A minibinder against steroid delta-isomerase

The target was steroid delta-isomerase from Pseudomonadota, an enzyme that shifts a double bond within steroids. Its binding site consisted mostly of loops, with smaller contributions from helices and a strand.

Target sequence: MPSHEQKVAVVQAYIDAFAKGDPAAVAALFAPGASVEDPVGTGAHVGHDAILAFYTESMKTGAKLKLEGPVRTAGDYAAFAFSVSLAFKDTARIDVIDTFRFNEDGKVVEMRAYFGPNNMQGM

Starting binder, 91 residues: QKWEDMSPEEKEQFVQKMMGQFLIGANEGYLEMKELLKKNPGMSDEEVERAIQRILEKFKEFMRKKGFEATDEMLREVREALEKVARELRQ

Predicted structure:
Amino acid sequence: MPSHEQKVAVVQAYIDAFAKGDPAAVAALFAPGASVEDPVGTGAHVGHDAILAFYTESMKTGAKLKLEGPVRTAGDYAAFAFSVSLAFKDTARIDVIDTFRFNEDGKVVEMRAYFGPNNMQGM
Amino acid sequence: QKWEDMSPEEKEQFVQKMMGQFLIGANEGYLEMKELLKKNPGMSDEEVERAIQRILEKFKEFMRKKGFEATDEMLREVREALEKVARELRQ
């Protein structure tokens, strides 16, 4: 299983990929057959091509992520809070928690994002 | 499936998908206006207004192609973003 430090590095790579607008860098963090549900309740994107397509589309929003506090880790999981800002609307802020579940090789096998309308401000 | 036949959970998912497409379309319009003003910083008020109208029509078409009707509020938000760009980049 990956260490705490290895899990934090994956979370940082995820945030950095949004800063670069690089969806392939995000997709590379995932294991084959991994799933992404973002936000939870909207259905999962499963497998490399679906995950790449999802992040390609989501980065078209111009979203940038800022980590809010420490990455939490336990067992096979990381959980982290972050805020989203949008260039076209500088008052906009979305507060999100993501969870990652890792396999033994340190790849993400499941990502779930938690936010709803009550977590959006200045939209 | 019709709106009135949707469960509360299905309605929430529809709204979330609509909001996602709104953010994409709004950012695309914002970026288009930025590029236009970088190339043409001396645009007149009439030229700016025509550009806003063209971008708003593209935004409406984008939303319709994704299965959503753009609301008046969405159009207001996109227009405000485009007007902000014009204030910041126009000479």
């Amino acid at each position: 299983m990956p260490s705490h430090e290895q899990k934090v590095a994956v979370v940082q790579a995820y945030i950095d990929a949004f800063a670069k607008g690089d969806p392939a860098a995000v997709a590379a963090l995932f294991a084959p057959g991994a799933s992404v549900e973002d936000p939870v309740g909207t259905g999962a994107h499963v497998g490399h091509d679906a995950i790449l397509a999802f992040y390609t589309e989501s980065m078209k929003t111009g979203a940038k992520l800022k980590l809010e506090g420490p990455v939490r880790t336990a067992g096979d999981y990381a959980a982290f809070a972050f805020s989203v800002s949008l260039a076209f609307k500088d008052t906009a802020r979305i507060d999100v928690i993501d969870t990652f579940r890792f396999n033994e090789d340190g790849k993400v096998v499941e990502m779930r994002a938690y936010f709803g309308p009550n977590n959006m401000q200045g939209m | 499936q019709k709106w009135e036949d949707m469960s509360p959970e299905e309605k929430e998912q529809f709204v979330q998908k609509m909001m996602g497409q709104f953010l994409i379309g709004a950012n695309e319009g914002y970026l288009e206006m930025k590029e236009l003003l970088k190339k043409n910083p001396g645009m007149s008020d009439e030229e700016v207004e025509r550009a806003i109208q063209r971008i708003l029509e593209k935004f409406k078409e984008f939303m319709r192609k994704k299965g959503f009707e753009a609301t008046d509020e969405m159009l207001r938000e996109v227009r405000e973003a485009l007007e902000k760009v014009a204030r910041e980049l126009r000479q």

All structures and binding changes described here were computed, not observed in experiments.

At the start, the binder's first helix laid L23, A26 and Y30 against target F88, while its Q13 and N27 hydrogen-bonded to the target backbone at G41 and K60, respectively. From the third helix, A81 also met target F88, and E77 and K84 formed salt bridges with target K89 and D90. Each variant was made from and compared with the current lead, initially the starting binder.

1. A26M, in the first helix, was predicted to be tolerated. Alanine rested against target F88, and methionine did the same. Other contacts appeared, including a hydrogen bond from binder Q21 to target E57, without a net benefit. There seemed to be room for a longer side chain but no reward for it, and the edit was not kept.

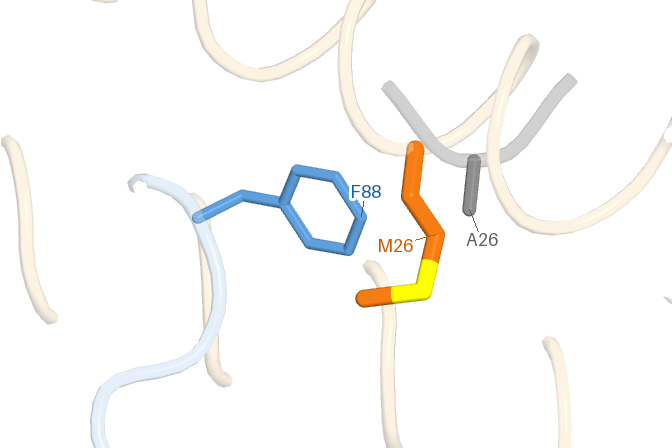
Binder edit A26M beside target F88, with the old side chain in gray, the new one in orange and the target in blue. Throughout, dashed lines are the polar contacts of just the one model drawn; only those that persist from model to model count as bonds in the text.

2. With I24R, also in the first helix, computed binding went down. Isoleucine had packed against target K60, whereas arginine lay against target E57 and T61. A lysine offers a nonpolar stalk as well as a charged tip, so isoleucine may have suited it better than a second positive charge nearby. I24 stayed.

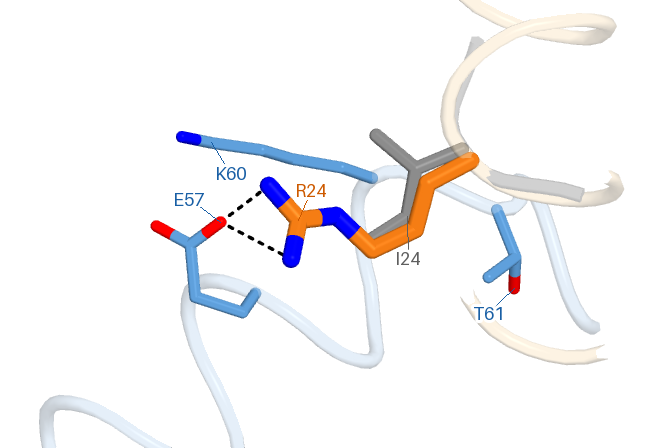
I24R with target E57, K60 and T61.

3. A26S left computed binding about the same. Serine preserved the contact with target F88, which binder N27 now touched too. Since alanine, methionine and serine fared alike, this first-helix position appeared undemanding about size and modest polarity. The current lead kept alanine.

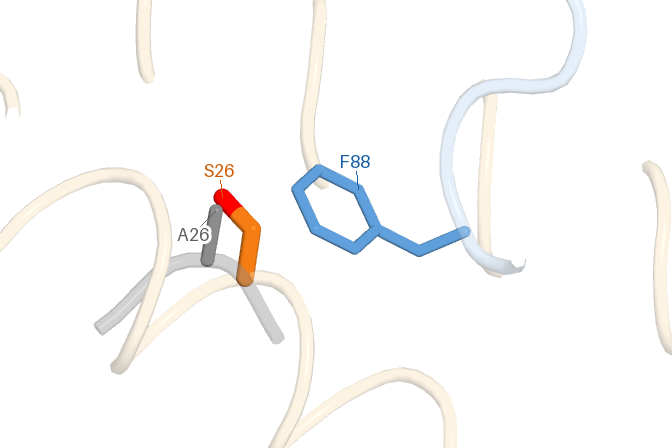
A26S next to target F88.

4. In the third helix, A81L was predicted to be harmless. Alanine had sat against target F88, but the larger leucine only grazed it. Meanwhile, binder Q21 gained a hydrogen bond to target E57, and binder N27 reached target F88. Extra hydrophobic bulk did not bring closer packing at this position, and the edit was set aside.

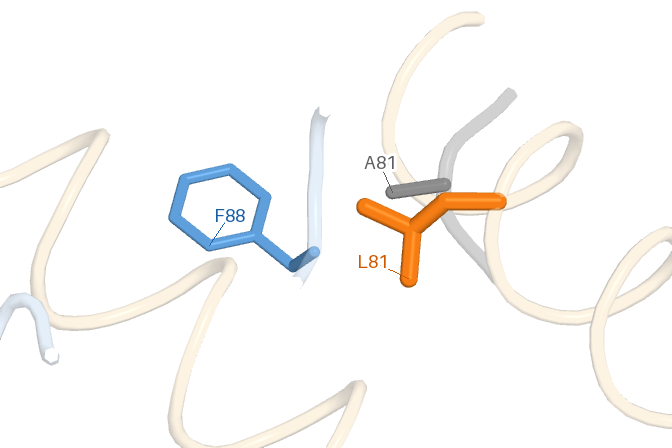
A81L near target F88.

5. N27W, in the first helix, was predicted to be severely damaging. Asparagine had hydrogen-bonded to the backbone of target K60 and leaned on target T61. Tryptophan spread across target K60, T61, G62, A87 and F88 but lost that bond. The broader contact apparently could not replace a well-placed polar interaction, so N27 remained.

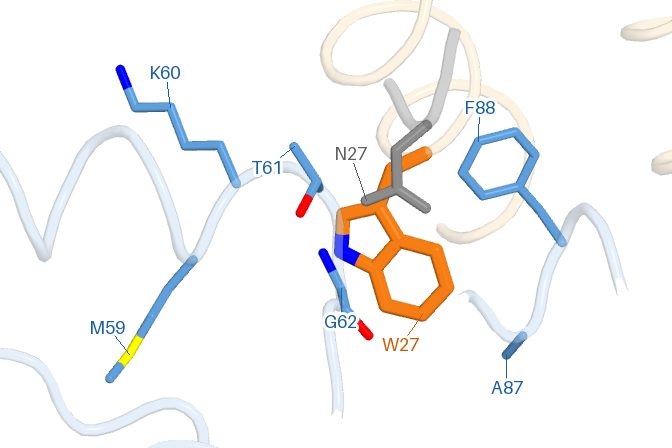
N27W among target M59, K60, T61, G62, A87 and F88.

6. The third-helix edit E77F was predicted to be tolerated. It exchanged the salt bridge to target K89 for packing against target F88, K89 and M123. Binder Q16 and N27 also picked up contacts with target P39 and F88, respectively. The new packing may have roughly offset the lost charge pair, and the current lead was unchanged.

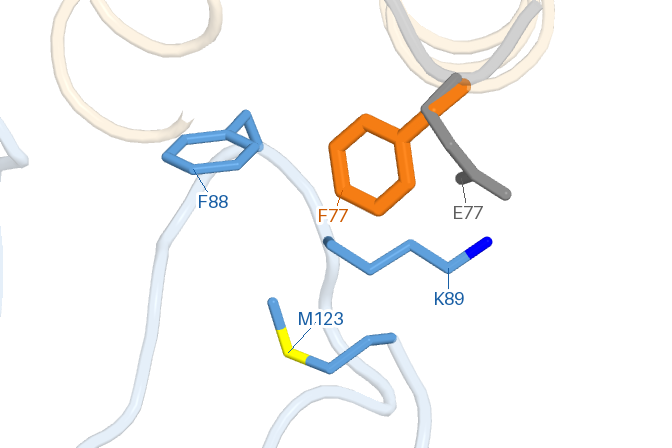
E77F with target F88, K89 and M123.

7. Computed binding went up with E9K, early in the first helix. Glutamate had made no lasting contact with the target, and lysine only brushed target G41, so the contacts did not explain the gain. Reversing the charge may have improved longer-range electrostatics. E9K was carried forward into the current lead.

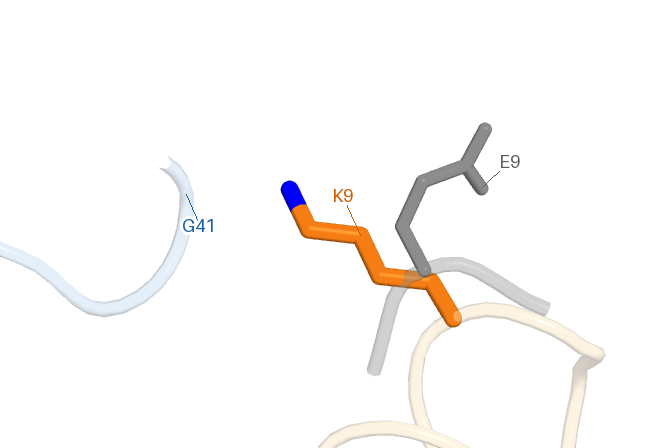
E9K near target G41.

8. Q16L, further along the same helix, was predicted to be advantageous. Glutamine had rested on target P39, while leucine settled against target F115, G116 and P117. Binder V15 also gained contact with target P117, and binder M19 with target M120 and M123, although binder L23 lost target M123. A patch built largely of phenylalanine, proline and methionine probably suited leucine better than a polar amide, which is costly to remove from water. Q16L joined E9K in the current lead.

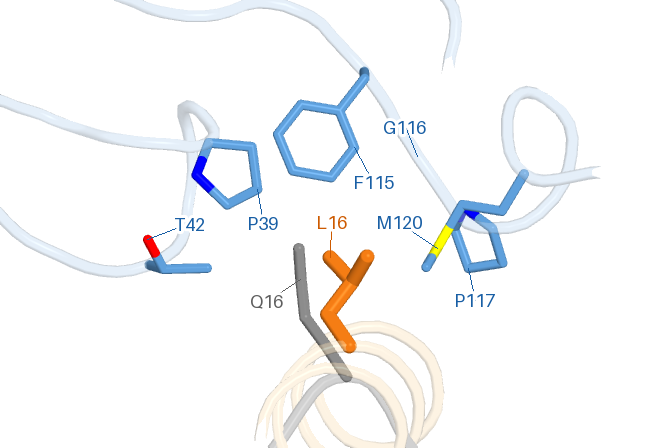
Q16L with target P39, T42, F115, G116, P117 and M120.

9. L23F, in the middle of the first helix's binding face, was predicted to be neutral. Phenylalanine retained leucine's contacts with target T61, L86 and F88 and extended to target I94 and M123. However, binder M19 lost its own contact with M123, suggesting that the ring partly redistributed existing packing. Leucine was retained.

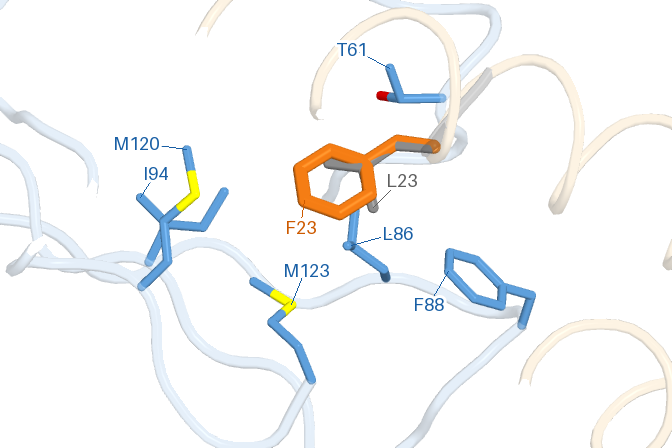
L23F among target T61, L86, F88, I94, M120 and M123.

10. Computed binding held steady with Y30F, later in the first helix. Both rings lay against target A87 and F88, and binder L23 regained target M123. Because the edit removed only a hydroxyl, that group seemed to contribute little here. The current lead kept tyrosine.

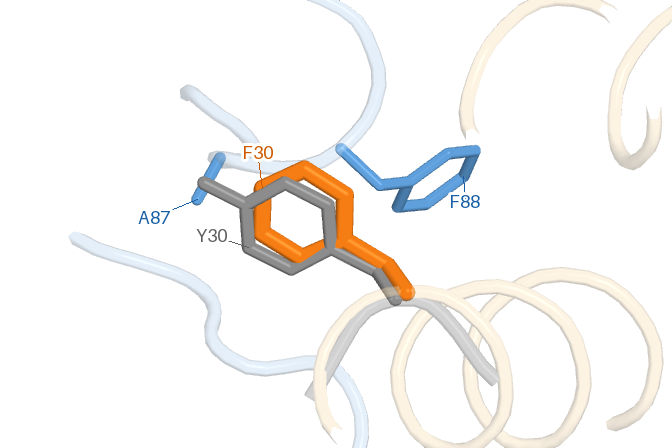
Y30F beside target A87 and F88.

11. V15T, in the first helix, was predicted to be harmless. Valine and threonine both touched target P117. They share a similar branched shape, which probably allowed a hydroxyl to replace a methyl group without disturbing the fit. The edit was not carried forward.

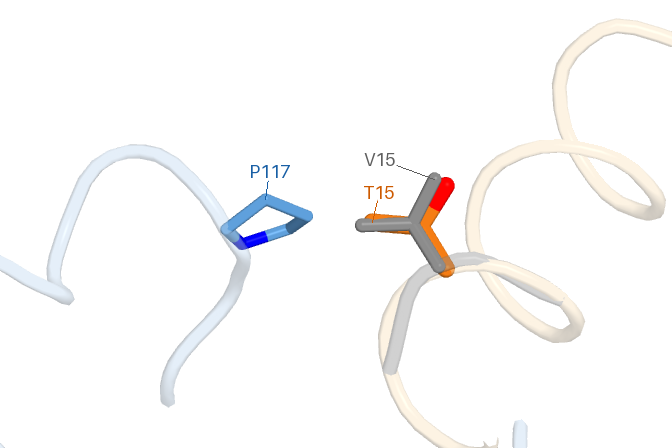
V15T next to target P117.

12. The charge reversal E77R, in the third helix, was predicted to be tolerated. Arginine kept the contact that glutamate now made with target M123 but gave up the salt bridge to target K89. Around target F88, binder N27 gained contact and binder F22 lost it. Together with E77F, this suggested that the salt bridge was dispensable, though E77 stayed.

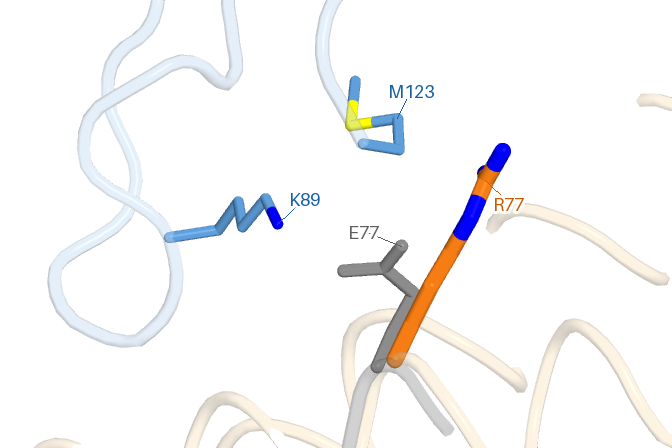
E77R with target K89 and M123.

13. A81Y, one turn further along, was predicted to be harmful. Tyrosine maintained alanine's contact with target F88 and added packing and a hydrogen bond to target K89. Despite further gains, including a salt bridge from binder K66 to target E57, binder F22 parted from target F88. That loss had been tolerated in E77R, so it was unlikely to be the whole cause. The rigid ring may have crowded a space that could still accommodate leucine. Alanine was kept.

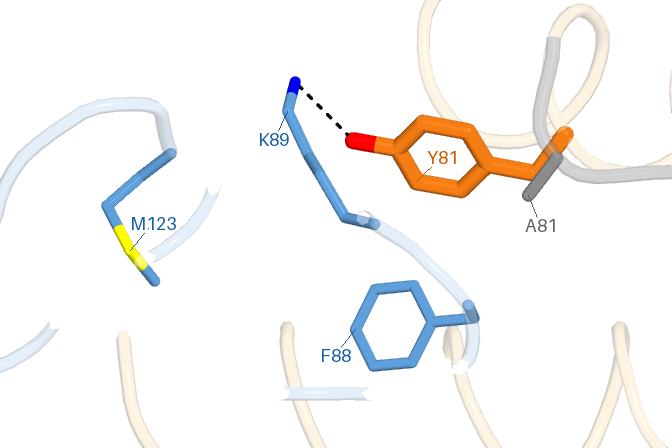
A81Y with target F88, K89 and M123.

14. E61A, in the second helix, made no appreciable difference to computed binding. Neither glutamate nor alanine stayed in touch with the target, as expected for a position outside the interface. The edit was not adopted.

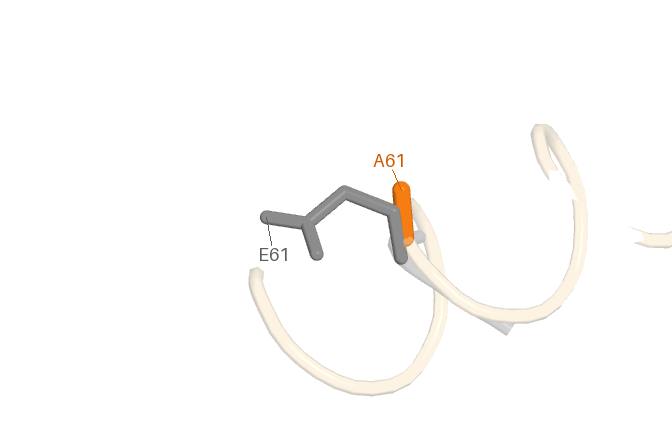
E61A on the binder, with no target residue close enough to be drawn.

15. Computed binding went down with E12V, in the first helix. Glutamate had packed against target P117, which valine scarcely reached, and a renewed contact between binder L23 and target M123 did not compensate. Charged side chains can pack through their methylene groups, so length may have mattered more than hydrophobicity. Valine's weaker preference for helices could also have contributed. E12 remained.

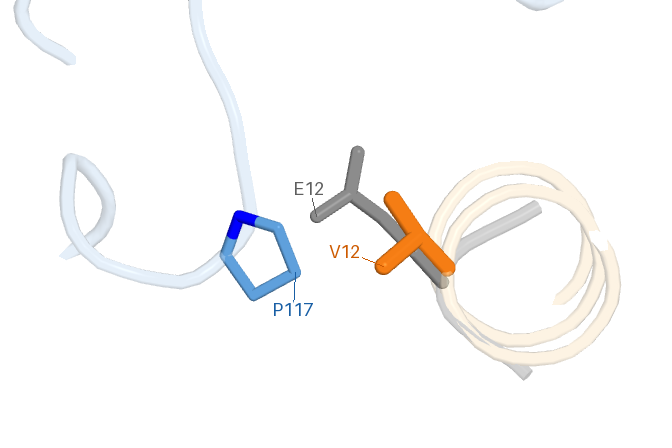
E12V beside target P117.

16. N27W, now made alongside the retained E9K/Q16L, was predicted to be damaging. Tryptophan again covered target K60, T61, G62, A87 and F88 at the expense of the backbone hydrogen bond. Binder L23 gained target M123, while binder F22 lost target F88. The penalty was less severe than in the starting binder, but the edit was again rejected.

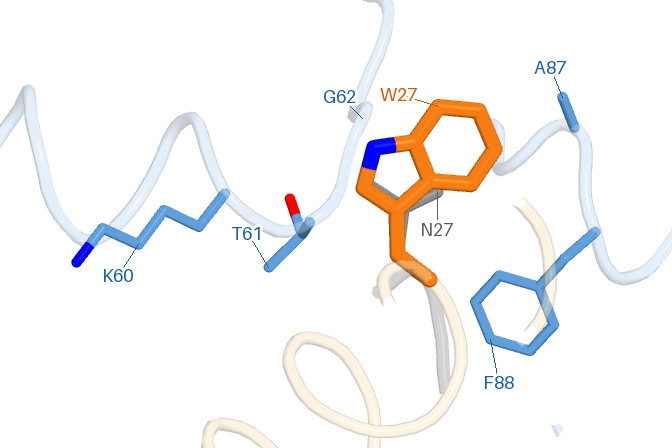
N27W with target K60, T61, G62, A87 and F88.

17. With N27L, computed binding went down sharply. Leucine preserved the contact with target T61, and binder L23 reached target M123, but the hydrogen bond to the backbone of target K60 disappeared. Leucine is close to asparagine in size, so the missing amide, more than bulk alone, was the likeliest explanation shared with N27W. Asparagine stayed.

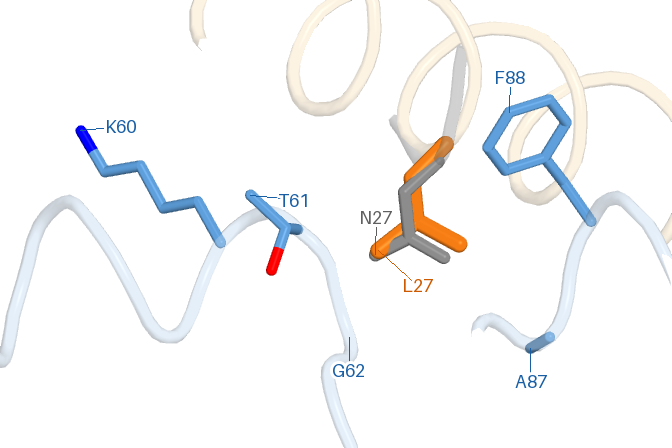
N27L among target K60, T61, G62, A87 and F88.

The best design overall carried E9K/Q16L. Its predicted binding was far better than that of the starting binder, and its interface was modelled with confidence.

Final binder: QKWEDMSPKEKEQFVLKMMGQFLIGANEGYLEMKELLKKNPGMSDEEVERAIQRILEKFKEFMRKKGFEATDEMLREVREALEKVARELRQ

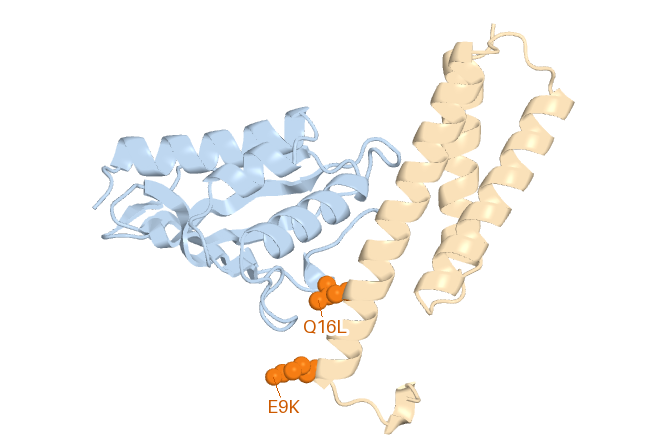
The whole final complex, with the target in pale blue, the binder in pale orange and the E9K/Q16L side chains as orange spheres.

Against this target, the predictions favored an interface carried mainly by the binder's first helix, combining nonpolar packing with hydrogen bonds to the target backbone. Leucine was preferred at binder position 16, facing target F115, G116 and P117, and lysine was preferred to glutamate at position 9. Binder N27 supplied an amide for the backbone of target K60, I24 a nonpolar surface beside it, and E12 the reach to meet target P117. Binder Q13, M19 and F22 also made contacts, but their requirements were untested.

Around target F88, the predictions accepted leucine or phenylalanine at binder position 23, tyrosine or phenylalanine at 30, alanine or leucine at 81, and varied chemistry at 26 and 77. They disfavored arginine at binder position 24, valine at 12, tyrosine at 81 and, above all, hydrophobic replacements for N27, even one that touched more of the target.